# Design review: a minibinder for an Fe2+/Zn2+ uptake regulation protein

The starting design is a 69-residue, three-helix minibinder that lies against an Fe2+/Zn2+ uptake regulation protein from Eubacteriales. All structures and binding changes here come from computer prediction, with no laboratory measurement.

Target: MGRKEYKTKSRKLILQYLIEEKEHTVSISDILDFLKEQEELVNVSTIYRYLDKLVSEGKVMKYQNEEGKKAVFQYIEEENTCHQHLHMQCVKCGRVIHLNCGFMEEIKAHMMEHHRFRLQCHNSILYGICSECEEK

Starting design: SLKERELREVMAETFMRSGYLQLLPEVERQIREQGARRGLSEATVREIQLDMKFFMAEKFAEELRRLNQ

The predicted pose of the binder on its target:
């Protein structure tokens, strides 16, 4: 009886933390620290098992550093929340160019239709330096 | 005026190149990560990344032509 409730509570807390920190990657030690603050005693192998499940379900991304020794994780928003208008902004003068509203939709559609990948857009703004500012 | 039109065209070209170079690596990263979840081989992942590279280059070129009209 308590085993099922225990797994459900710890899994809810882990998922909650990942959603709250969705703008960043988080490590196992970050999750452990969060669970300690919530007074939830969970060993590392249990956390990895749940994270692997979330990764297999497409709810979480797993990244590894260049050496392949550290894993970090990031929540994937289920909804395709990319803005319909991709913007480009000069970091020097602030000038903005608005791209065609269908531009990103065509890229997302191609990726889904031909490869079954769902493109997740985290940013609606691309940054650069316009030619006028670059010449100065 | 002519100078204003020329400036907009140069700005659009610069931004489109910058936008392609910023967006493509993110798409390639997502393909690698989602491909790993599906157990796709590195060769299959690279083929998909290559397709997206050419498709996106074409779309950025099309958008550049639209902005220069």
């Amino acid at each position: 009886m308590g085993r099922k409730e225990y797994k459900t509570k710890s899994r809810k807390l882990i998922l909650q933390y990942l959603i709250e920190e969705k703008e960043h990657t988080v490590s196992i030690s970050d999750i452990l620290d969060f669970l300690k603050e919530q007074e939830e005693l969970v060993n590392v192998s249990t956390i990895y098992r749940y994270l692997d499940k979330l990764v297999s379900e497409g709810k979480v991304m797993k990244y590894q550093n260049e050496e392949g020794k550290k894993a970090v994780f990031q929540y994937i928003e289920e909804e395709n929340t990319c803005h319909q208008h991709l913007h480009m902004q000069c970091v020097k003068c602030g000038r903005v160019i608005h791209l065609n509203c269908g531009f990103m939709e065509e890229i997302k559609a191609h990726m889904m239709e031909h490869h079954r990948f769902r493109l997740q857009c985290h940013n609606s703004i691309l940054y650069g330096i316009c030619s006028e500012c670059e010449e100065k | 005026s002519l100078k204003e039109r020329e400036l907009r065209e140069v700005m659009a070209e610069t931004f489109m190149r910058s936008g392609y170079l910023q967006l493509l690596p993110e798409v390639e990263r997502q393909i690698r990560e989602q491909g790993a979840r599906r157990g796709l081989s590195e060769a299959t992942v690279r083929e998909i990344q290559l397709d997206m590279k050419f498709f996106m280059a074409e779309k950025f070129a099309e958008e550049l032509r639209r902005l220069n009209q």

The binder's second helix runs along the target's strands and loops, setting F15 against target M88, C90 and I97, while Q22, Q30, Q34 and R38 hydrogen-bond to target backbone. Its third helix lines the target's helical face from F103 to H115, and its first reaches toward target C130 and S131. All swaps below are in the binder.

## 1. T14P+F15M+E28N

This mutant is expected to enhance affinity greatly. Early in the second helix, T14 only grazed target I129 and S131, whereas P14 rests against S131 and E134. M15 keeps the old phenylalanine's contacts and extends to target Q89, G128, I129 and C130. Position 28 stays clear of the target.

Nearby, binder E13 gains a hydrogen bond to target S131 and binder R17 a salt bridge to target E134, though binder S18 loses its backbone bond. Proline often suits the start of a helix, and flexible methionine may fit the strand surface better than a rigid ring, but neither effect is isolated. This becomes the working design.

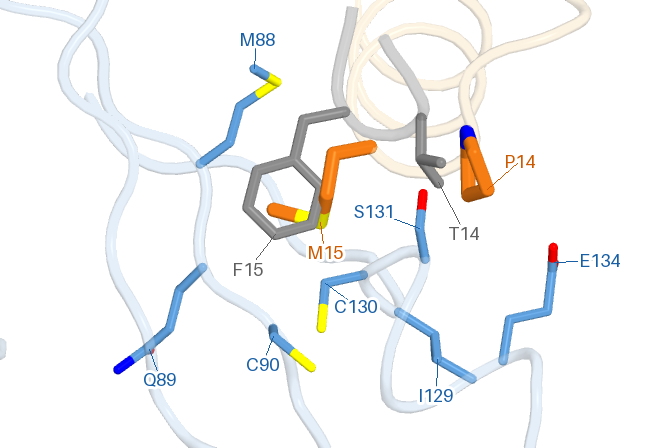
F15M and T14P beside target M88, C90, C130, S131 and E134, with old side chains gray, new ones orange and target residues blue. Dashes in these pictures mark polar contacts in a single prediction; the discussion ignores those that don't recur across predictions.

## 2. I48M+E63L

A large reduction in affinity is expected. Both swaps lie in the third helix, where M48 still meets target H115 and F117. E63 touched target L99, N100 and F103 and hydrogen-bonded to the N100 backbone, but L63 reaches only L99. Leucine cannot make that side-chain bond, a plausible source of the loss. The working design stands.

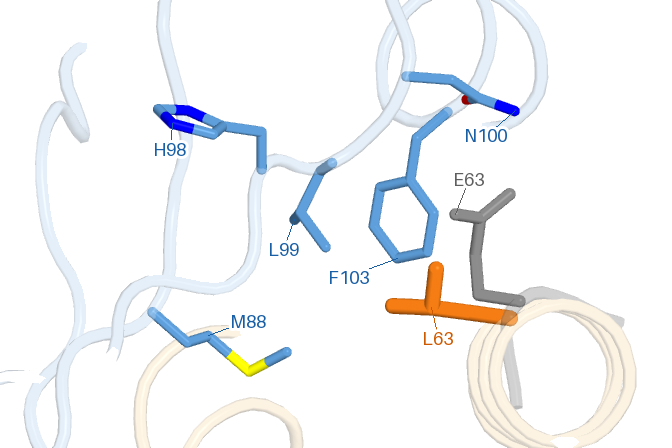
E63L near target L99, N100 and F103.

## 3. Q34N+L67A

Predicted affinity is essentially unchanged. The shorter N34 stays against target F117 but loses glutamine's bond to the R118 backbone, and A67 gives up leucine's contact with target I97. These contacts may be dispensable, or offset as binder Q30 picks up target F117 and L119. Neither swap is kept.

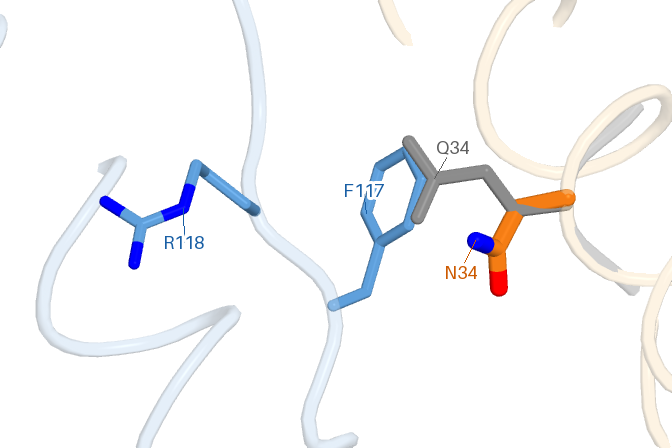
Q34N beside target F117 and R118.

## 4. A12G+P14S+I48T

These swaps are expected to reduce affinity sharply. S14 trades proline's snug contact for hydrogen bonds to target E134 and the I129 backbone, and binder R17 loses its salt bridge. Position 12 remains off the interface, while T48 keeps target H115 and F117 but brings a hydroxyl to a previously nonpolar position. Glycine and serine may also loosen the turn between the first two helices. The mutant is dropped.

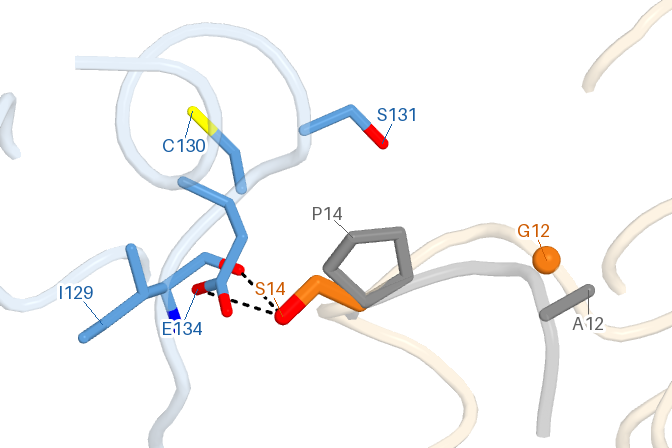
P14S and A12G, with target I129, S131 and E134.

## 5. K59D+L67M

Affinity is expected to fall. K59, in the third helix, formed a salt bridge with target E106. D59 still touches target F103 but puts a negative charge beside that glutamate. Since M67 preserves the contact with target I97, charge repulsion is the likelier cause. The working design is retained.

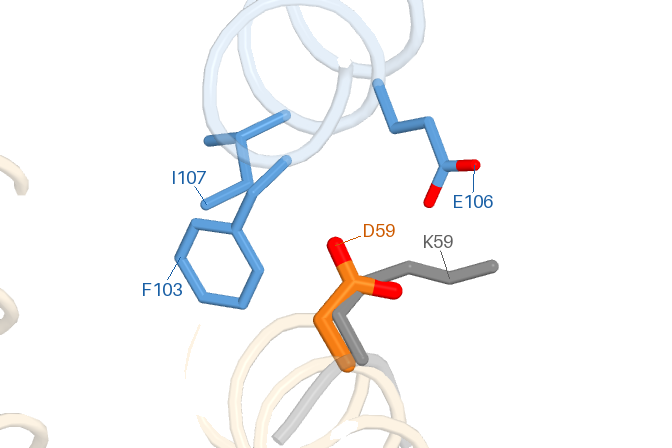
K59D near target F103 and E106.

## 6. M16W+I48M+M56E

The model predicts much weaker binding, and the binder shifts on the target. Bulky W16 leaves methionine's partner, target M88, for I97, H98 and L99. M48 adds target M111, while charged E56 loses the hydrophobic contact with target I107. Binder E13 and R17 also lose their polar links. Either the added bulk or the new charge could be unseating the binder, and no swap carries forward.

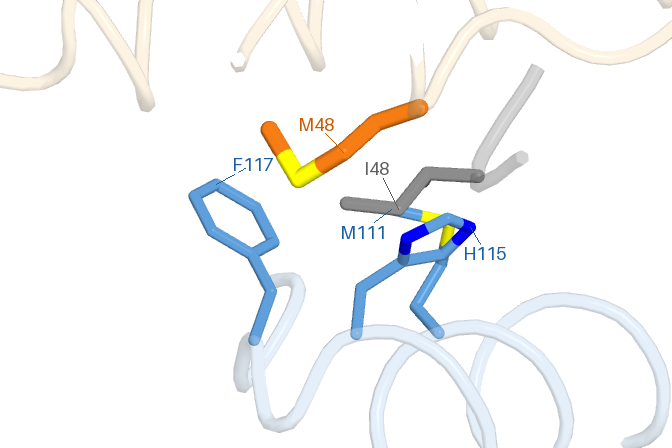
I48M with target M111, H115 and F117, the old binder laid onto the new pose.

## 7. R17Q+D51V

This pair is expected to reduce affinity. Neutral Q17 loses arginine's salt bridge to target E134. In the third helix, V51 still touches target H115 but cannot reproduce aspartate's hydrogen bonds to H110 and H115. Either loss could explain the result, and both original residues stay.

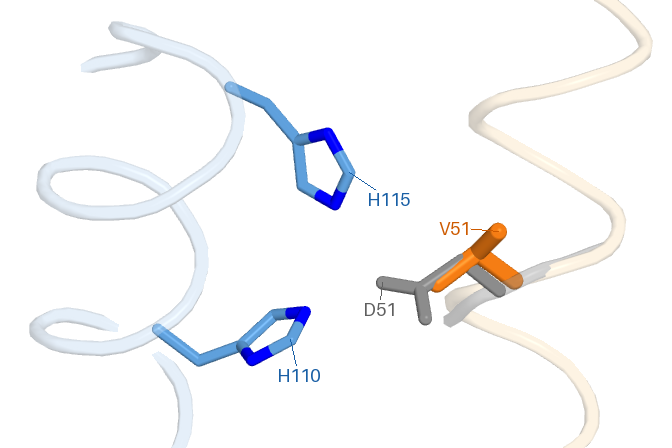
D51V beside target H110 and H115.

## 8. E13Q+R17P+F55Y

A steep drop in affinity is predicted. Q13 loses the hydrogen bond to target S131, and P17 the salt bridge to E134. Proline may also distort the second helix here. Y55 meets target I107 and H110 just as phenylalanine did, so suspicion falls mainly on the other two swaps. The mutant is set aside.

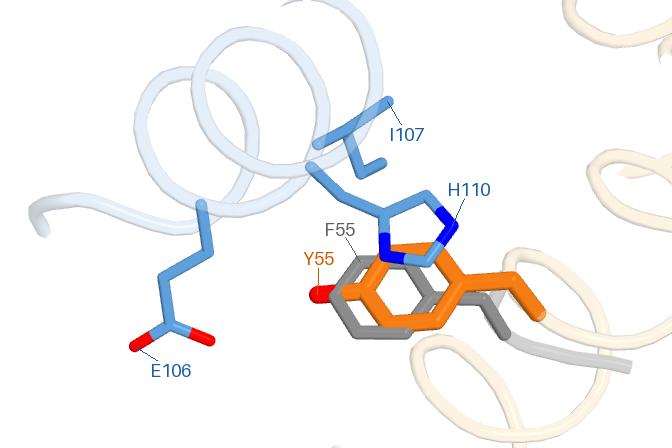
F55Y against target I107 and H110.

## 9. E13R+F55N+E63R

Expected affinity falls substantially. R13 only brushes target S131, where glutamate formed a hydrogen bond. N55 bonds to target H110 but leaves I107. R63 abandons target N100 and F103 and bonds to the H98 backbone, while binder R66 loses its own bond to H98 and its contact with N100. The two arginines may compete for this stretch of backbone. The working design is unchanged.

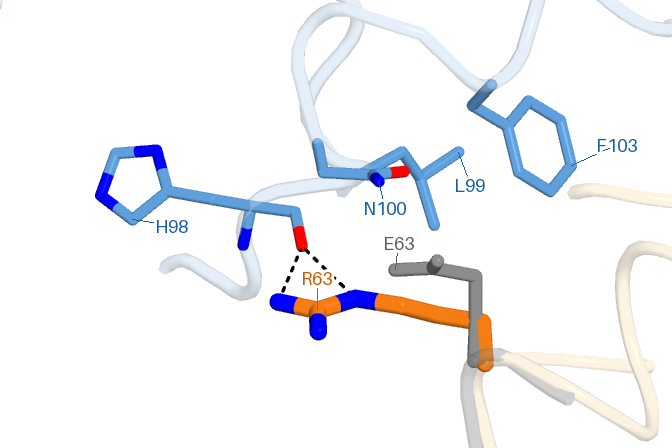
E63R near target H98, L99, N100 and F103.

## 10. I48L+K59P+R66P

This combination is expected to reduce affinity severely, and the model cannot place the binder reliably. Previously, I48 met target H115 and F117, K59 paired with E106, and R66 bonded to the H98 backbone. New contacts cannot be read, but two prolines probably disrupt the third helix by removing backbone hydrogen bonds. The mutant is discarded.

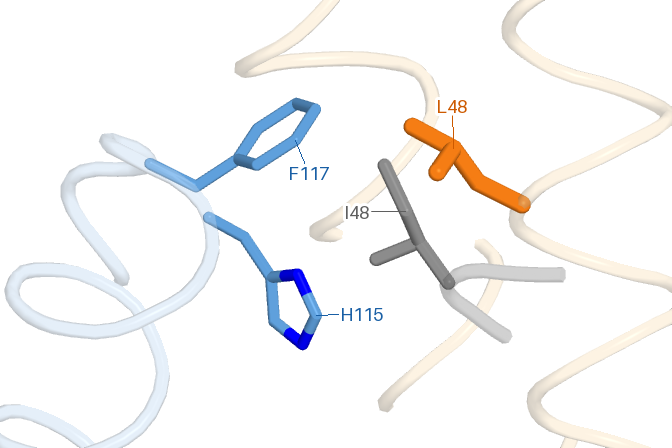
I48L near target H115 and F117, the mutant laid onto the earlier design's pose.

## 11. E13Q+K59N+F60L

Much lower affinity is expected. Q13 again gives up the hydrogen bond to target S131. N59 and L60 both stay against target F103, but the salt bridge to E106 disappears and leucine offers less surface than phenylalanine. These losses may add up, although their shares are unknown. None of the swaps is kept.

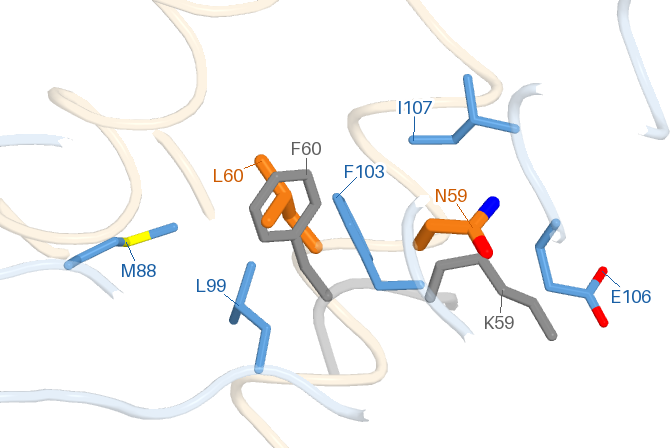
K59N and F60L beside target F103, E106 and I107.

## 12. V27A+I48V

These swaps are expected to enhance affinity. In the second helix, A27 retreats to a faint contact with target L119, which valine rested against, while V48 keeps isoleucine's partners, target H115 and F117. Binder L23 now meets target L126, Q30 meets L119, and M52 moves from H110 to I107. Smaller side chains may let both helices settle more comfortably, though the credit cannot be divided. This mutant becomes the working design.

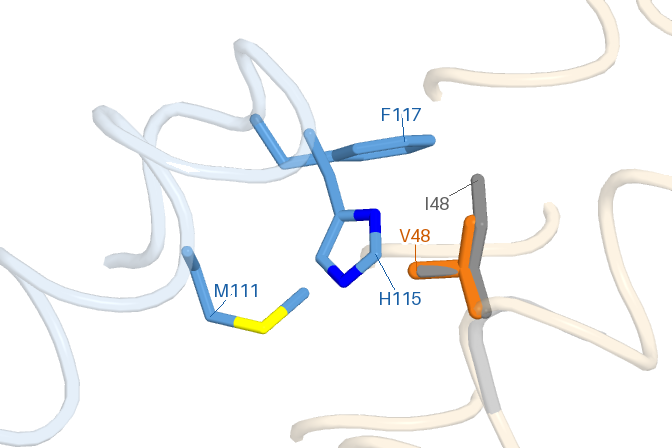
I48V with target M111, H115 and F117.

## 13. L23V+Q30E+R66K

The prediction is for reduced affinity. V23 keeps target L126 and adds M104, and E30 adds a bond to the target's C121 backbone alongside that to Q120. K66, however, loses arginine's bond to the H98 backbone and scarcely reaches N100. That loss, or the new charge at position 30, may outweigh the additions. The working design holds.

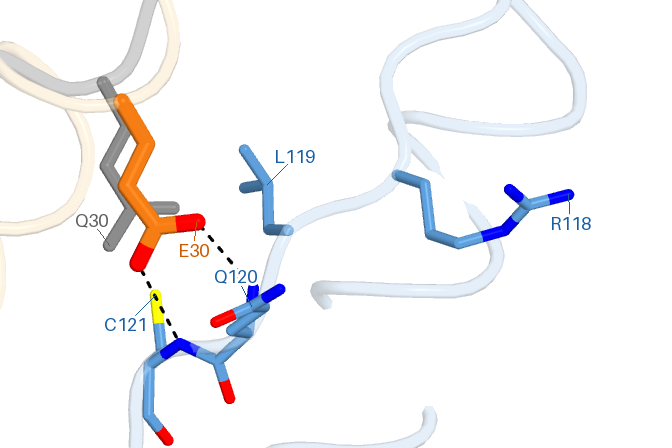
Q30E beside target L119, Q120 and C121.

## 14. G35M+F55T

Affinity is expected to stay about level. M35 reaches target F117, which glycine hardly touched. T55 loses phenylalanine's contact with target I107 but stays against H110 and hydrogen-bonds to it. Gains and losses may cancel, so the ring at 55 seems replaceable in this setting. Neither swap is adopted.

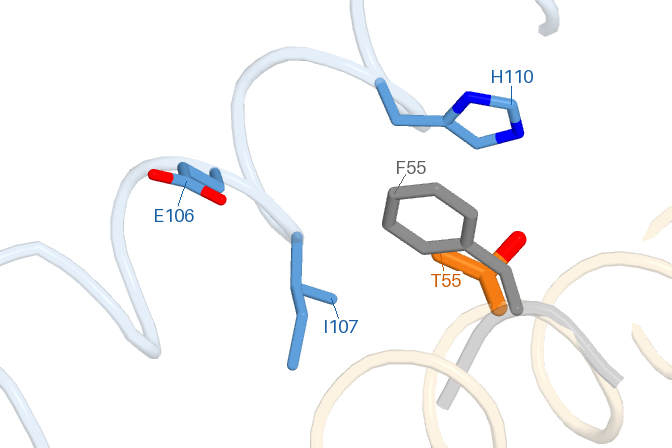
F55T near target I107 and H110.

## 15. E13D+A27V+F54Y

This mutant is expected to reduce affinity. D13 loses what had become a marginal contact with target S131, and position 54 stays off the interface. Restored V27 presses against target M111 and L119, while binder L23 loses L126 and M52 returns from I107 to H110. This partial reversal of mutant 12 suggests, without isolating the effect, that alanine suits position 27. The working design keeps A27.

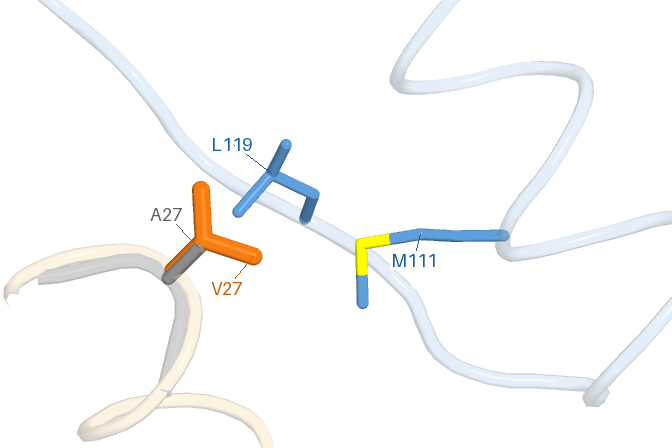
A27V beside target M111 and L119.

## 16. G19F+R38S

A large loss of affinity is expected. In the second helix, G19 lay lightly over target M88 and L126. F19 spreads across these and L86, H87 and L99, but binder M15 loses target M88, Q89 and C90, suggesting that the ring crowds it out. Short S38 also forfeits arginine's bonds to the H115 and R116 backbone. The swaps are not kept.

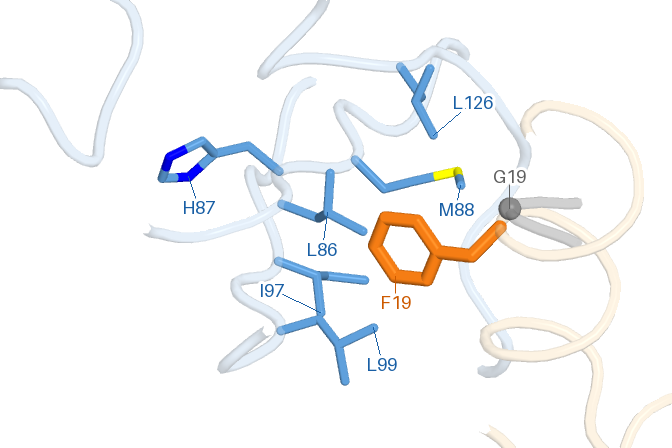
G19F among target L86, H87, M88, L99 and L126.

## The resulting design

The best design overall is mutant 12, carrying T14P+F15M+V27A+E28N+I48V. Its modelled interface is confident, and it is expected to have far higher affinity than the start.

Final design: SLKERELREVMAEPMMRSGYLQLLPEANRQIREQGARRGLSEATVREVQLDMKFFMAEKFAEELRRLNQ

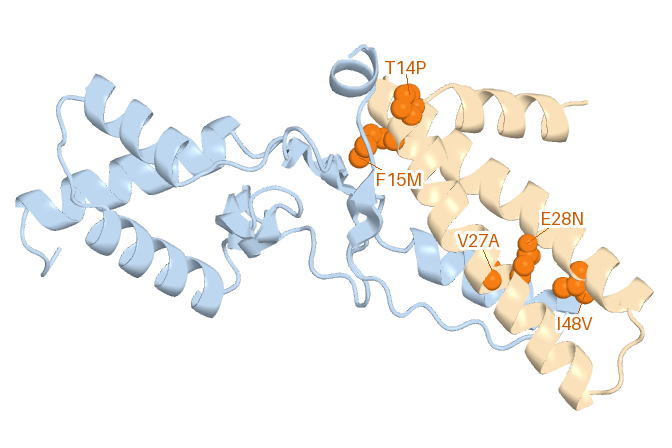
The final complex, with the target pale blue, the binder pale orange and side chains that differ from the start as orange spheres.

## What the predictions favor

Because swaps came in groups, these preferences are inferences. The predictions favor a flexible hydrophobic residue at binder 15 against target M88, C90, I97 and C130, preceded by proline at 14. Room appears valuable too: glycine at 19, alanine at 27 and compact valine at 48. Nonpolar binder residues at 31, 52, 56 and 60 cover the target's F103, I107, M111 and F117 surface.

Around these, the predictions favor positive charges at binder 17 and 59, facing target E134 and E106, and aspartate at 51 for target H110 and H115. Long polar residues, especially binder R38, E63 and R66, suit the target's exposed backbone. Binder positions 34, 55 and 67 look more forgiving.

Avoid prolines within helices, an acid at binder 59, a charge at 56 and bulky rings at 16 or 19. Extra contacts appear to be of little use when they displace well-fitted ones.